# Fitting a minibinder to a CopG family protein

How can a small helical protein cover a greasy patch while accommodating the charges around it? That is the problem posed by this site on a ribbon-helix-helix protein of the CopG family from Nitrososphaera, where hydrocarbon side chains lie among acidic, basic and amide groups.

Target sequence: MSPKLKNESVTFRISGDILLAMRQLSQEGGVSLNTLVNNVLKSYVDWESTAVKAGFGVFQREVVKEAINSLDEDTLKKIAANTADTYKDMLLLMKGSSDLDSFIYMVKERAKRAGFNLREFEEEEGKKIVLQHDMGANWSTYCKIYHEKVINSIGHPVKIETTDNSLIIWVPKAK

Starting binder, 63 residues: RTEEENNRLLEEEAFYVSRFGREVEDKAYRKVAIAMLTASRNLATGPHRERIAGMLADVQALM

Predicted starting complex, target first:
């Protein structure tokens, strides 16, 4: 995690068409233009600047949903495990580190970009993450295998339970 | 987005997936490509659907 830096002001010349669209989007989203711009810049720094190089692509949600839910169990498990094996290179490229905090941060960013609801609960014995999605049972199974393998590979305990459209992830405190 | 625009995007994605499906050696990944092509075909209509079906058949023949 980088040290916190002080906020600064800078001025940009922005095309009128883009600025008009940004003002309308901020109004529709109930946020100030400044907030929207900061969110867009943060999204670019955190994701878009490296995502393609890290192997992320964009496919229509319904194609992916239908495809993953048609896979047999052995194929599903194999691709989940294989994808988990690549996590370190992906995290190093996108975050510069491959520790648990970096991985959890990336889990949250993926959920946000997929339009899934993710909630975190700080508990006395650790953290609980609840992820709600709409991609069906095989997506939940894929995610369970993937996240378990990654977090175990980092060397941290984890417990994951699933429903057809949700995951509950328990990340106990270290030690 | 119009039906024609959606069909063009489905076919473009399908072409990319079919190329992947023909190039992979691992049958598990070929099955993933087939699942993607099947989904794309099912969502597409008209001539686009027929062309995606052709792509699907080509990859299936390699199983």
């Amino acid at each position: 995690m980088s040290p916190k830096l002080k906020n600064e002001s800078v001025t940009f010349r922005i095309s009128g068409d883009i600025l008009l669209a940004m003002r309308q989007l901020s109004q529709e989203g109930g946020v100030s233009l400044n907030t929207l711009v900061n969110n867009v810049l943060k999204s670019y720094v955190d994701w878009e600047s490296t995502a393609v190089k890290a192997g992320f692509g964009v496919f229509q949600r319904e194609v992916v949903k239908e495809a993953i839910n048609s896979l047999d169990e052995d194929t599903l498990k194999k691709i989940a495990a294989n994808t988990a094996d690549t996590y370190k290179d992906m995290l190093l490229l996108m975050k510069g580190s491959s520790d648990l905090d970096s991985f959890i941060y990336m889990v949250k960013e993926r959920a946000k970009r997929a339009g899934f609801n993710l909630r975190e609960f700080e508990e006395e014995e650790g953290k609980k993450i609840v992820l709600q999605h709409d991609m069906g049972a095989n997506w939940s199974t894929y995610c369970k295998i993937y996240h378990e393998k990654v977090i175990n590979s980092i060397g941290h305990p984890v417990k994951i339970e699933t429903t057809d459209n949700s995951l509950i992830i328990w990340v106990p405190k270290a030690k | 987005r119009t039906e024609e625009e959606n069909n063009r995007l489905l076919e473009e994605e399908a072409f990319y997936v079919s190329r992947f499906g023909r190039e992979v050696e691992d049958k598990a990944y070929r099955k993933v490509a087939i699942a993607m092509l099947t989904a794309s075909r099912n969502l597409a209509t008209g001539p686009h659907r027929e062309r995606i079906a052709g792509m699907l058949a080509d990859v299936q023949a390699l199983m």

All structures and outcomes here come from computer prediction, not from experiment. Positions count along each chain: the binder residues discussed are numbered 43 or lower, the target residues 58 or higher.

Initially, the binder's first helix rests against target Phe59 and Gln60, while its second runs along the target's helices from Glu62 to Asn82. Each variant is built on and compared with the current lead, beginning with this design.

## Variant 1: E13D, M36F

Problem: Is E13D with M36F a predicted upgrade?

Solution: Yes, and it becomes the current lead. In the first helix, the shorter Asp13 keeps target Phe59 but lets go of Gln60. In the second, Phe36 retains methionine's contacts with Phe59 and Val63, while Ala39 takes over Ala67. A rigid ring may suit this hydrophobic patch, though either replacement could be responsible.

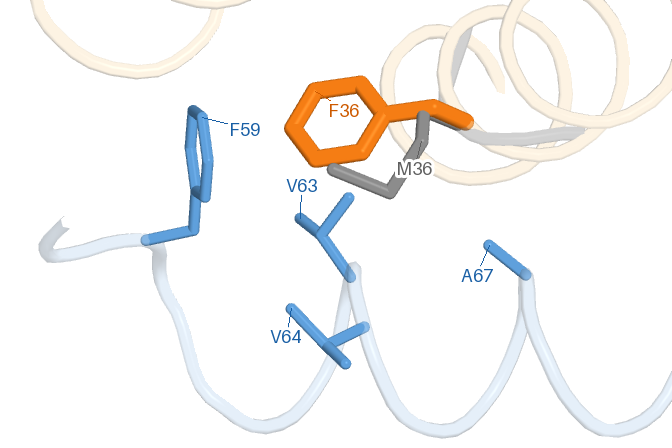
M36F beside target Phe59, Val63, Val64 and Ala67, with the old side chain gray, the new one orange and target residues blue. The close-ups each come from a single predicted structure, whose polar contacts are dashed; the text counts only contacts that most of the models share.

## Variant 2: N6Q, A35M, S40V

Problem: If the binder carried N6Q, A35M and S40V, would predicted binding strengthen?

Solution: No, it would weaken sharply. No reliable placement emerges. Binder Ala35 sits against target Ala67, so methionine may crowd it, but the changes at Asn6 and Ser40, which only graze the target, could also matter.

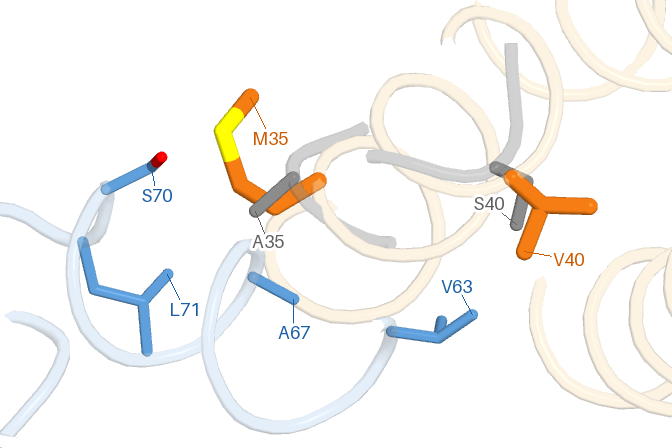
A35M and S40V with target Val63, Ala67, Ser70 and Leu71.

## Variant 3: D13N, Y29F

Problem: Is D13N with Y29F a gain or a loss for predicted binding?

Solution: Seemingly a large loss. Phe29 lacks the hydroxyl that hydrogen-bonds to target Asn82, while Asn13 gives up a charge and bonds to the backbone of Val58. Either polar change may be costly; extra packing by binder Phe36 does not compensate.

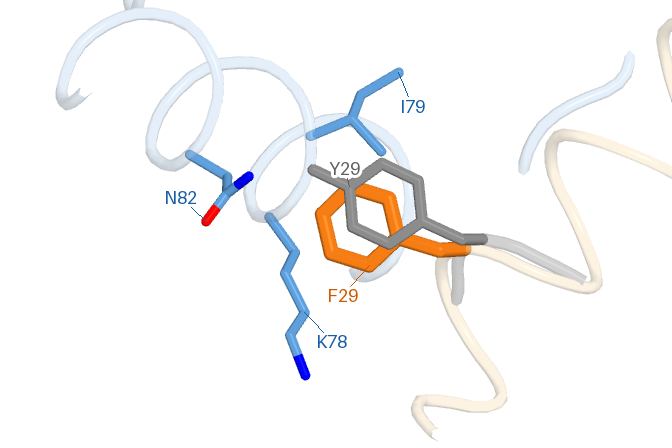
Y29F with target Lys78, Ile79 and Asn82.

## Variant 4: R1N, V32N, S40T

Problem: Determine whether R1N, V32N and S40T retain, exceed or fall short of the current lead's predicted binding.

Solution: They fall far short, with no dependable pose. Binder Val32 lies against target Leu71 and Ile79, which offer an amide no side-chain hydrogen bonds. That makes V32N a plausible cause, though not an isolated one.

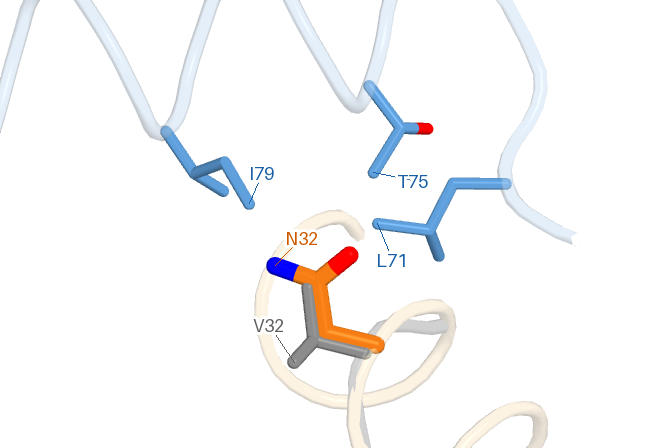
V32N laid onto the earlier pose, with target Leu71, Thr75 and Ile79.

## Variant 5: D13E, F36M, L43F

Problem: Do D13E, F36M and L43F make a predicted upgrade?

Solution: No, more of a sidegrade, and the current lead stays. Glu13 regains target Gln60, Met36 adds Val64 and Ala67, and Phe43 adds Glu66. Broader contact brings no net benefit, although Phe43 might be offsetting the two reversions.

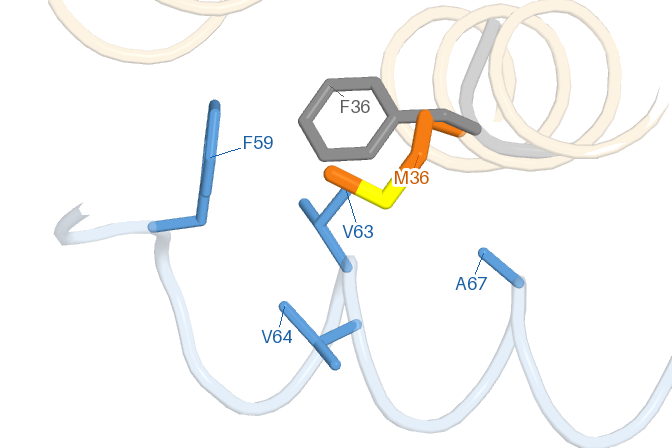
F36M with target Phe59, Val63, Val64 and Ala67.

## Variant 6: A39L, N42L

Problem: Would A39L and N42L strengthen modelled binding?

Solution: No, they would weaken it greatly, leaving the pose uncertain. Leucine may be too long for the space Ala39 occupies among target Val63, Glu66 and Ala67. Leu42 also cannot make asparagine's hydrogen bond to Glu66.

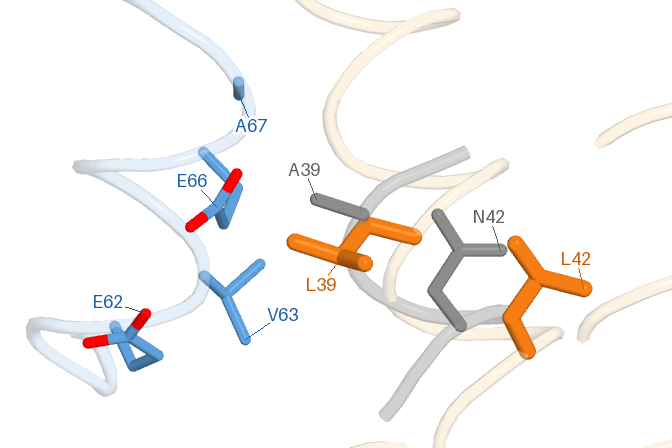
A39L and N42L with target Glu62, Val63, Glu66 and Ala67.

## Variant 7: F15R, L43R

Problem: Does the prediction make F15R with L43R a gain or a loss?

Solution: Seemingly a gain, and both are carried forward. Arg43 keeps leucine's contact with target Glu62, leaves Val63 and forms a salt bridge with Glu66. Charge pairing is the likely benefit, since neither residue at position 15 steadily touches the target. Binder Tyr29 loses its hydrogen bond to Asn82, so that bond appears dispensable here.

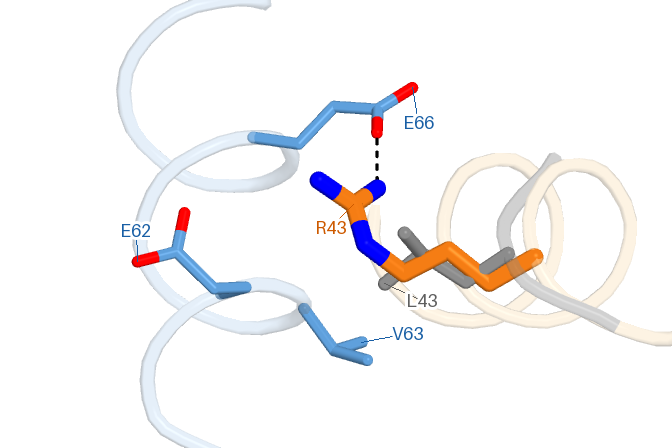
L43R with target Glu62, Val63 and Glu66.

## Variant 8: D13L, F36W

Problem: Determine how D13L with F36W compares with the current lead in predicted binding.

Solution: It falls far short, and finds no convincing pose. Both original residues touch target Phe59. Tryptophan's double ring may overfill the space, while leucine removes a charge beside it.

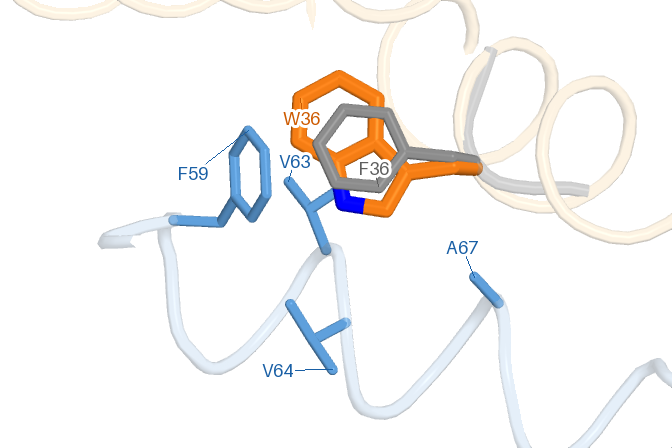
F36W laid onto the earlier pose, with target Phe59, Val63, Val64 and Ala67.

## Variant 9: N6D, Y16R, F36I

Problem: Are N6D, Y16R and F36I a computed upgrade?

Solution: No, a severe downgrade. Arg16 loses tyrosine's contact with target Phe59, and Ile36 touches only Ala67, abandoning Phe59 and Val63. Asp6 stays peripheral. Stripping two partners from Phe59 probably explains much of the decline.

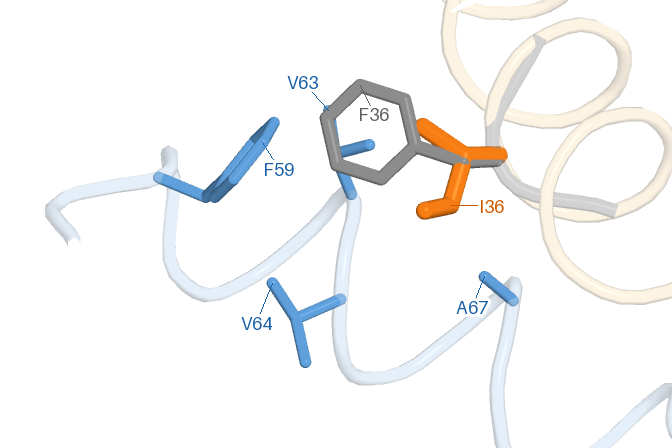
F36I with target Phe59, Val63, Val64 and Ala67.

## Variant 10: Y16I, Y29E, A39V

Problem: With Y16I, Y29E and A39V, would predicted binding get stronger?

Solution: Yes, and this becomes the current lead. Ile16 keeps target Phe59, and Val39 reaches Ala67 as well as Val63 and Glu66, perhaps filling a small gap. Glu29 trades packing on Ile79 and Asn82 for a hydrogen bond to Asn82, which binder Asp26 now also bonds to. The gain comes despite lost contacts with Gln60, Leu71 and Asp72, and belongs to the three replacements jointly.

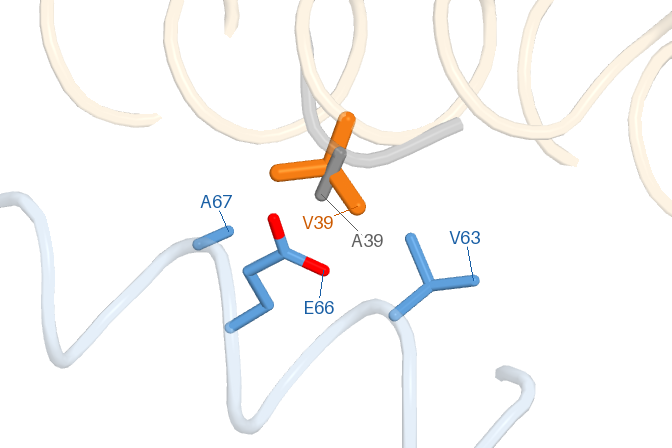
A39V with target Val63, Glu66 and Ala67.

## Variant 11: D26E, F36M

Problem: Is D26E with F36M a modelled gain or loss?

Solution: Seemingly a heavy loss. In the binder's loop, Glu26 keeps the hydrogen bond to target Asn82 but loses aspartate's packing and salt bridge with Lys78. Met36 touches more residues than phenylalanine, yet may fit less firmly. The contacts do not settle which matters more.

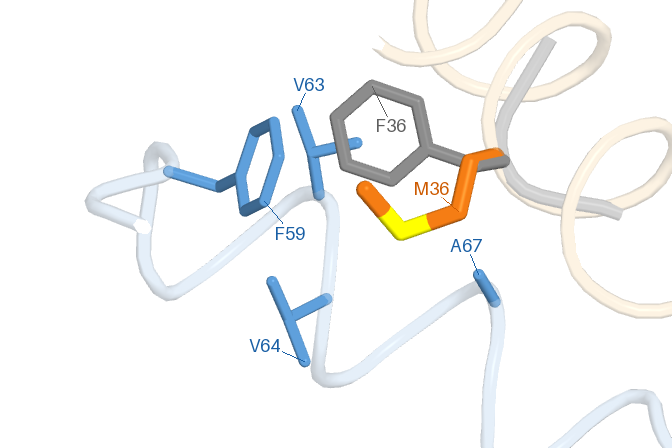
F36M with target Phe59, Val63, Val64 and Ala67.

## Variant 12: L9Q, V39A

Problem: Determine whether L9Q with V39A retains, exceeds or falls short of the current lead's computed binding.

Solution: It falls short. Position 9 only brushes target Gln60 either way, whereas Ala39 loses Ala67. This supports the inference that valine's two extra methyl groups fill useful space.

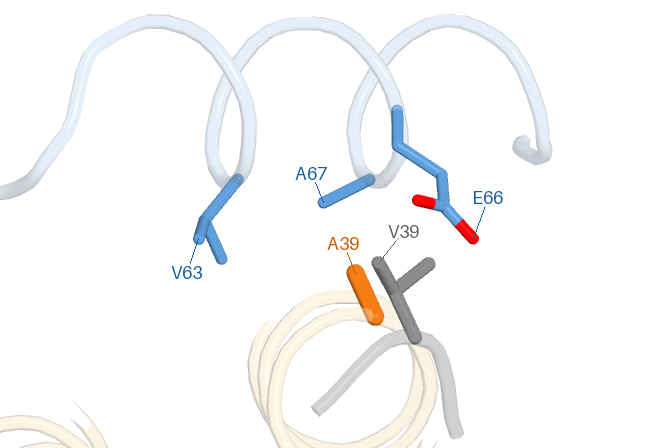
V39A with target Val63, Glu66 and Ala67.

## Variant 13: D13E, F36W

Problem: Is D13E with F36W an upgrade in the prediction?

Solution: No, a steep downgrade. The binder moves to another surface, where Trp36 lies against target residues 117–119 and 130–132, and Glu13 hydrogen-bonds to Gln132 and Ser166. Since Glu13 is compatible with the original site in earlier designs, tryptophan's bulk is the likelier cause.

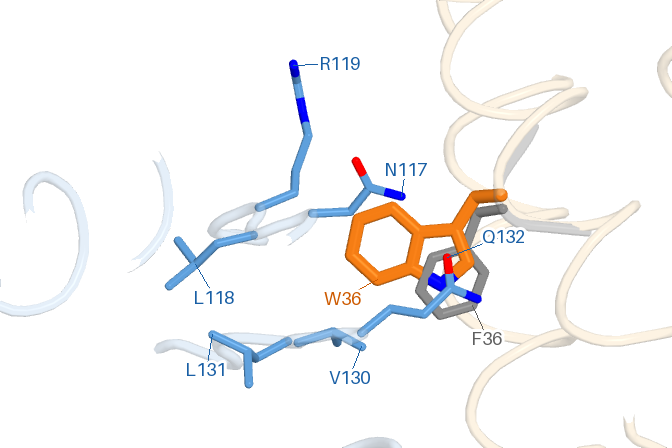
F36W, with the old binder laid onto the new pose, beside target Asn117, Leu118, Arg119, Val130, Leu131 and Gln132.

## Variant 14: L9Q, V32L, R43K

Problem: If the binder carried L9Q, V32L and R43K, would it be expected to bind more strongly?

Solution: No, about the same, so none is kept. Gln9 now contacts target Gln60, Leu32 preserves contact with Ile79, and Lys43 maintains the Glu66 salt bridge while shifting from Glu62 to Val63. Conserving hydrophobicity and charge appears sufficient.

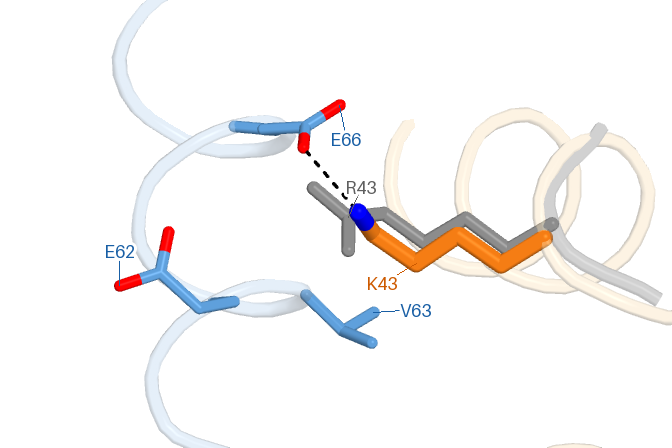
R43K with target Glu62, Val63 and Glu66.

## Variant 15: A28H, R43K

Problem: For predicted binding, is A28H with R43K a gain or a loss?

Solution: Seemingly a wash, leaving the current lead in place. His28 keeps alanine's contacts with target Thr75 and Lys78, adds Asp74 and hydrogen-bonds to Thr75. Lys43 again pairs with Glu66. Position 28 seems to have room, but filling it shows no net reward.

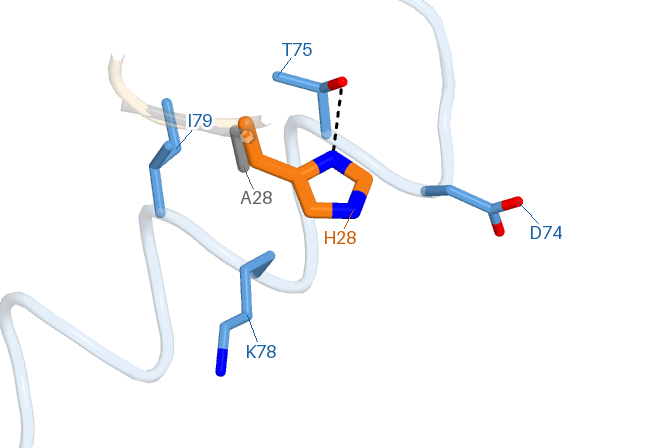
A28H with target Asp74, Thr75, Lys78 and Ile79.

## Variant 16: K31Y, F36L

Problem: Determine where K31Y with F36L stands against the current lead's modelled binding.

Solution: It falls far short, without a trustworthy pose. Leu36 removes the ring that meets target Phe59 and Val63. Tyr31 removes a positive charge near Asp72, although lysine touches that region only lightly. Either could contribute.

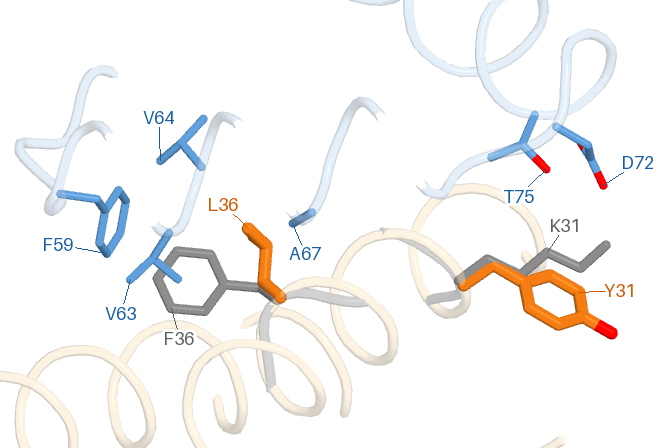
F36L and K31Y laid onto the earlier pose, with target Phe59, Val63, Val64, Ala67, Asp72 and Thr75.

## Variant 17: A35I, R43K

Problem: Is A35I with R43K a predicted upgrade?

Solution: No, a downgrade. Ile35 adds target Leu71 to its Ala67 contact, while binder Asp26 loses packing on Lys78. Lys43 keeps the Glu66 bridge and appears in two neutral variants, so suspicion falls on isoleucine, whose bulk may nudge the helix out of place.

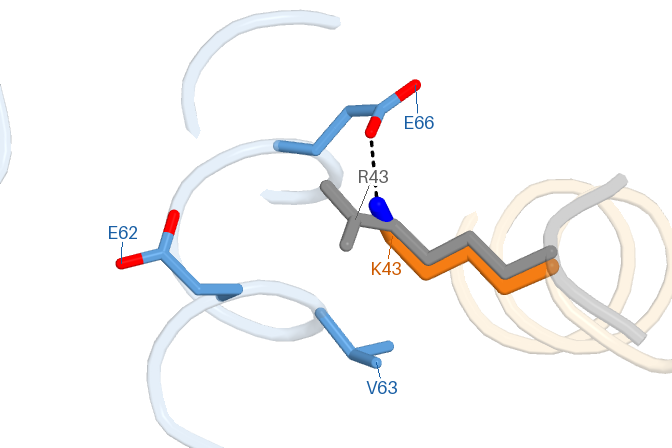
R43K with target Glu62, Val63 and Glu66.

## Variant 18: V17I, D26Y, V32L

Problem: Would V17I, D26Y and V32L strengthen computed binding?

Solution: No, it would stay about level, and the current lead remains. Ile17 keeps target Phe59, and Leu32 touches Leu71 alongside Ile79. Tyr26 rests on Asn82, giving up both the hydrogen bond and the Lys78 salt bridge. Added packing may compensate, so losing that bridge need not explain variant 11.

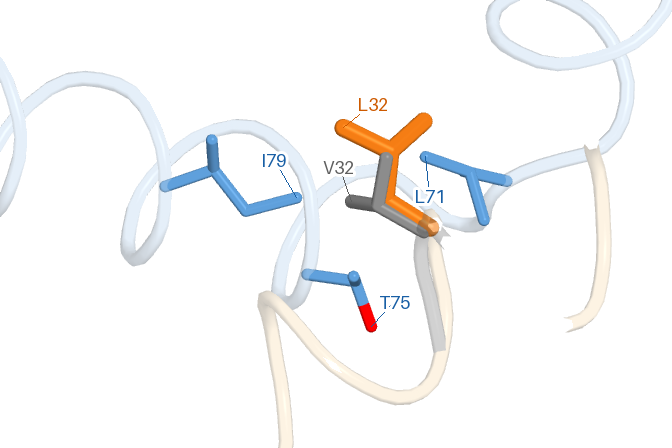
V32L with target Leu71, Thr75 and Ile79.

## Variant 19: D13N, K31I, S40R

Problem: Are D13N, K31I and S40R a predicted gain or loss?

Solution: Seemingly a major loss, with no reliable pose. Asn13 neutralizes a residue beside target Phe59, Ile31 removes the charge near Asp72, and Arg40 adds bulk near Val63. Each position features in earlier large losses, so none can be singled out.

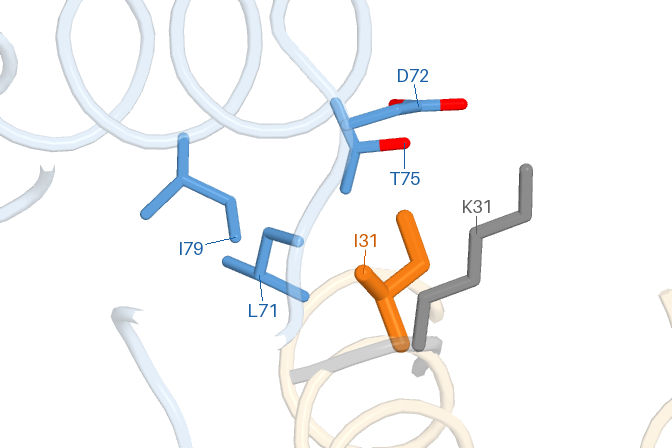
K31I with target Leu71, Asp72, Thr75 and Ile79.

## The final design

Variant 10 is the best overall, with a confidently modelled interface and predicted binding far better than at the start. It carries E13D, F15R, Y16I, Y29E, M36F, A39V and L43R.

Final sequence: RTEEENNRLLEEDARIVSRFGREVEDKAERKVAIAFLTVSRNRATGPHRERIAGMLADVQALM

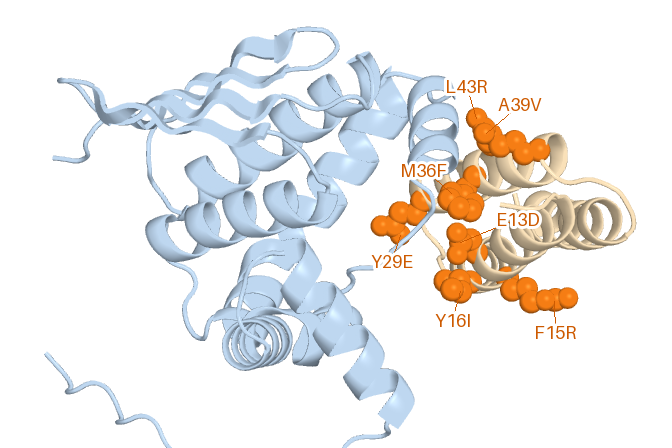
The final complex, with the target pale blue, the binder pale orange and side chains that differ from the start as orange spheres.

## What this target wants

The predictions favor a closely fitted hydrophobic center. Binder Phe36 covers target Phe59 and Val63, with Ile16 and Val17 also against Phe59. Val39 meets Val63, Glu66 and Ala67, a small Ala35 faces Ala67, and valine or leucine at 32 covers Ile79.

Around that center, they favor an acidic residue at binder position 13, arginine or lysine at 43 for target Glu66, and hydrogen-bonding partners for Asn82, supplied by Asp26 and Glu29. Asp26 also pairs with Lys78, though position 26 allows some latitude.

They argue against tryptophan, isoleucine or leucine at 36, extra bulk at 35, leucine at 39, a polar residue at 32, and replacing Lys31 or Ser40. These cautions are inferences, because every variant combines replacements. Throughout, fit appears to matter more than simply adding contacts.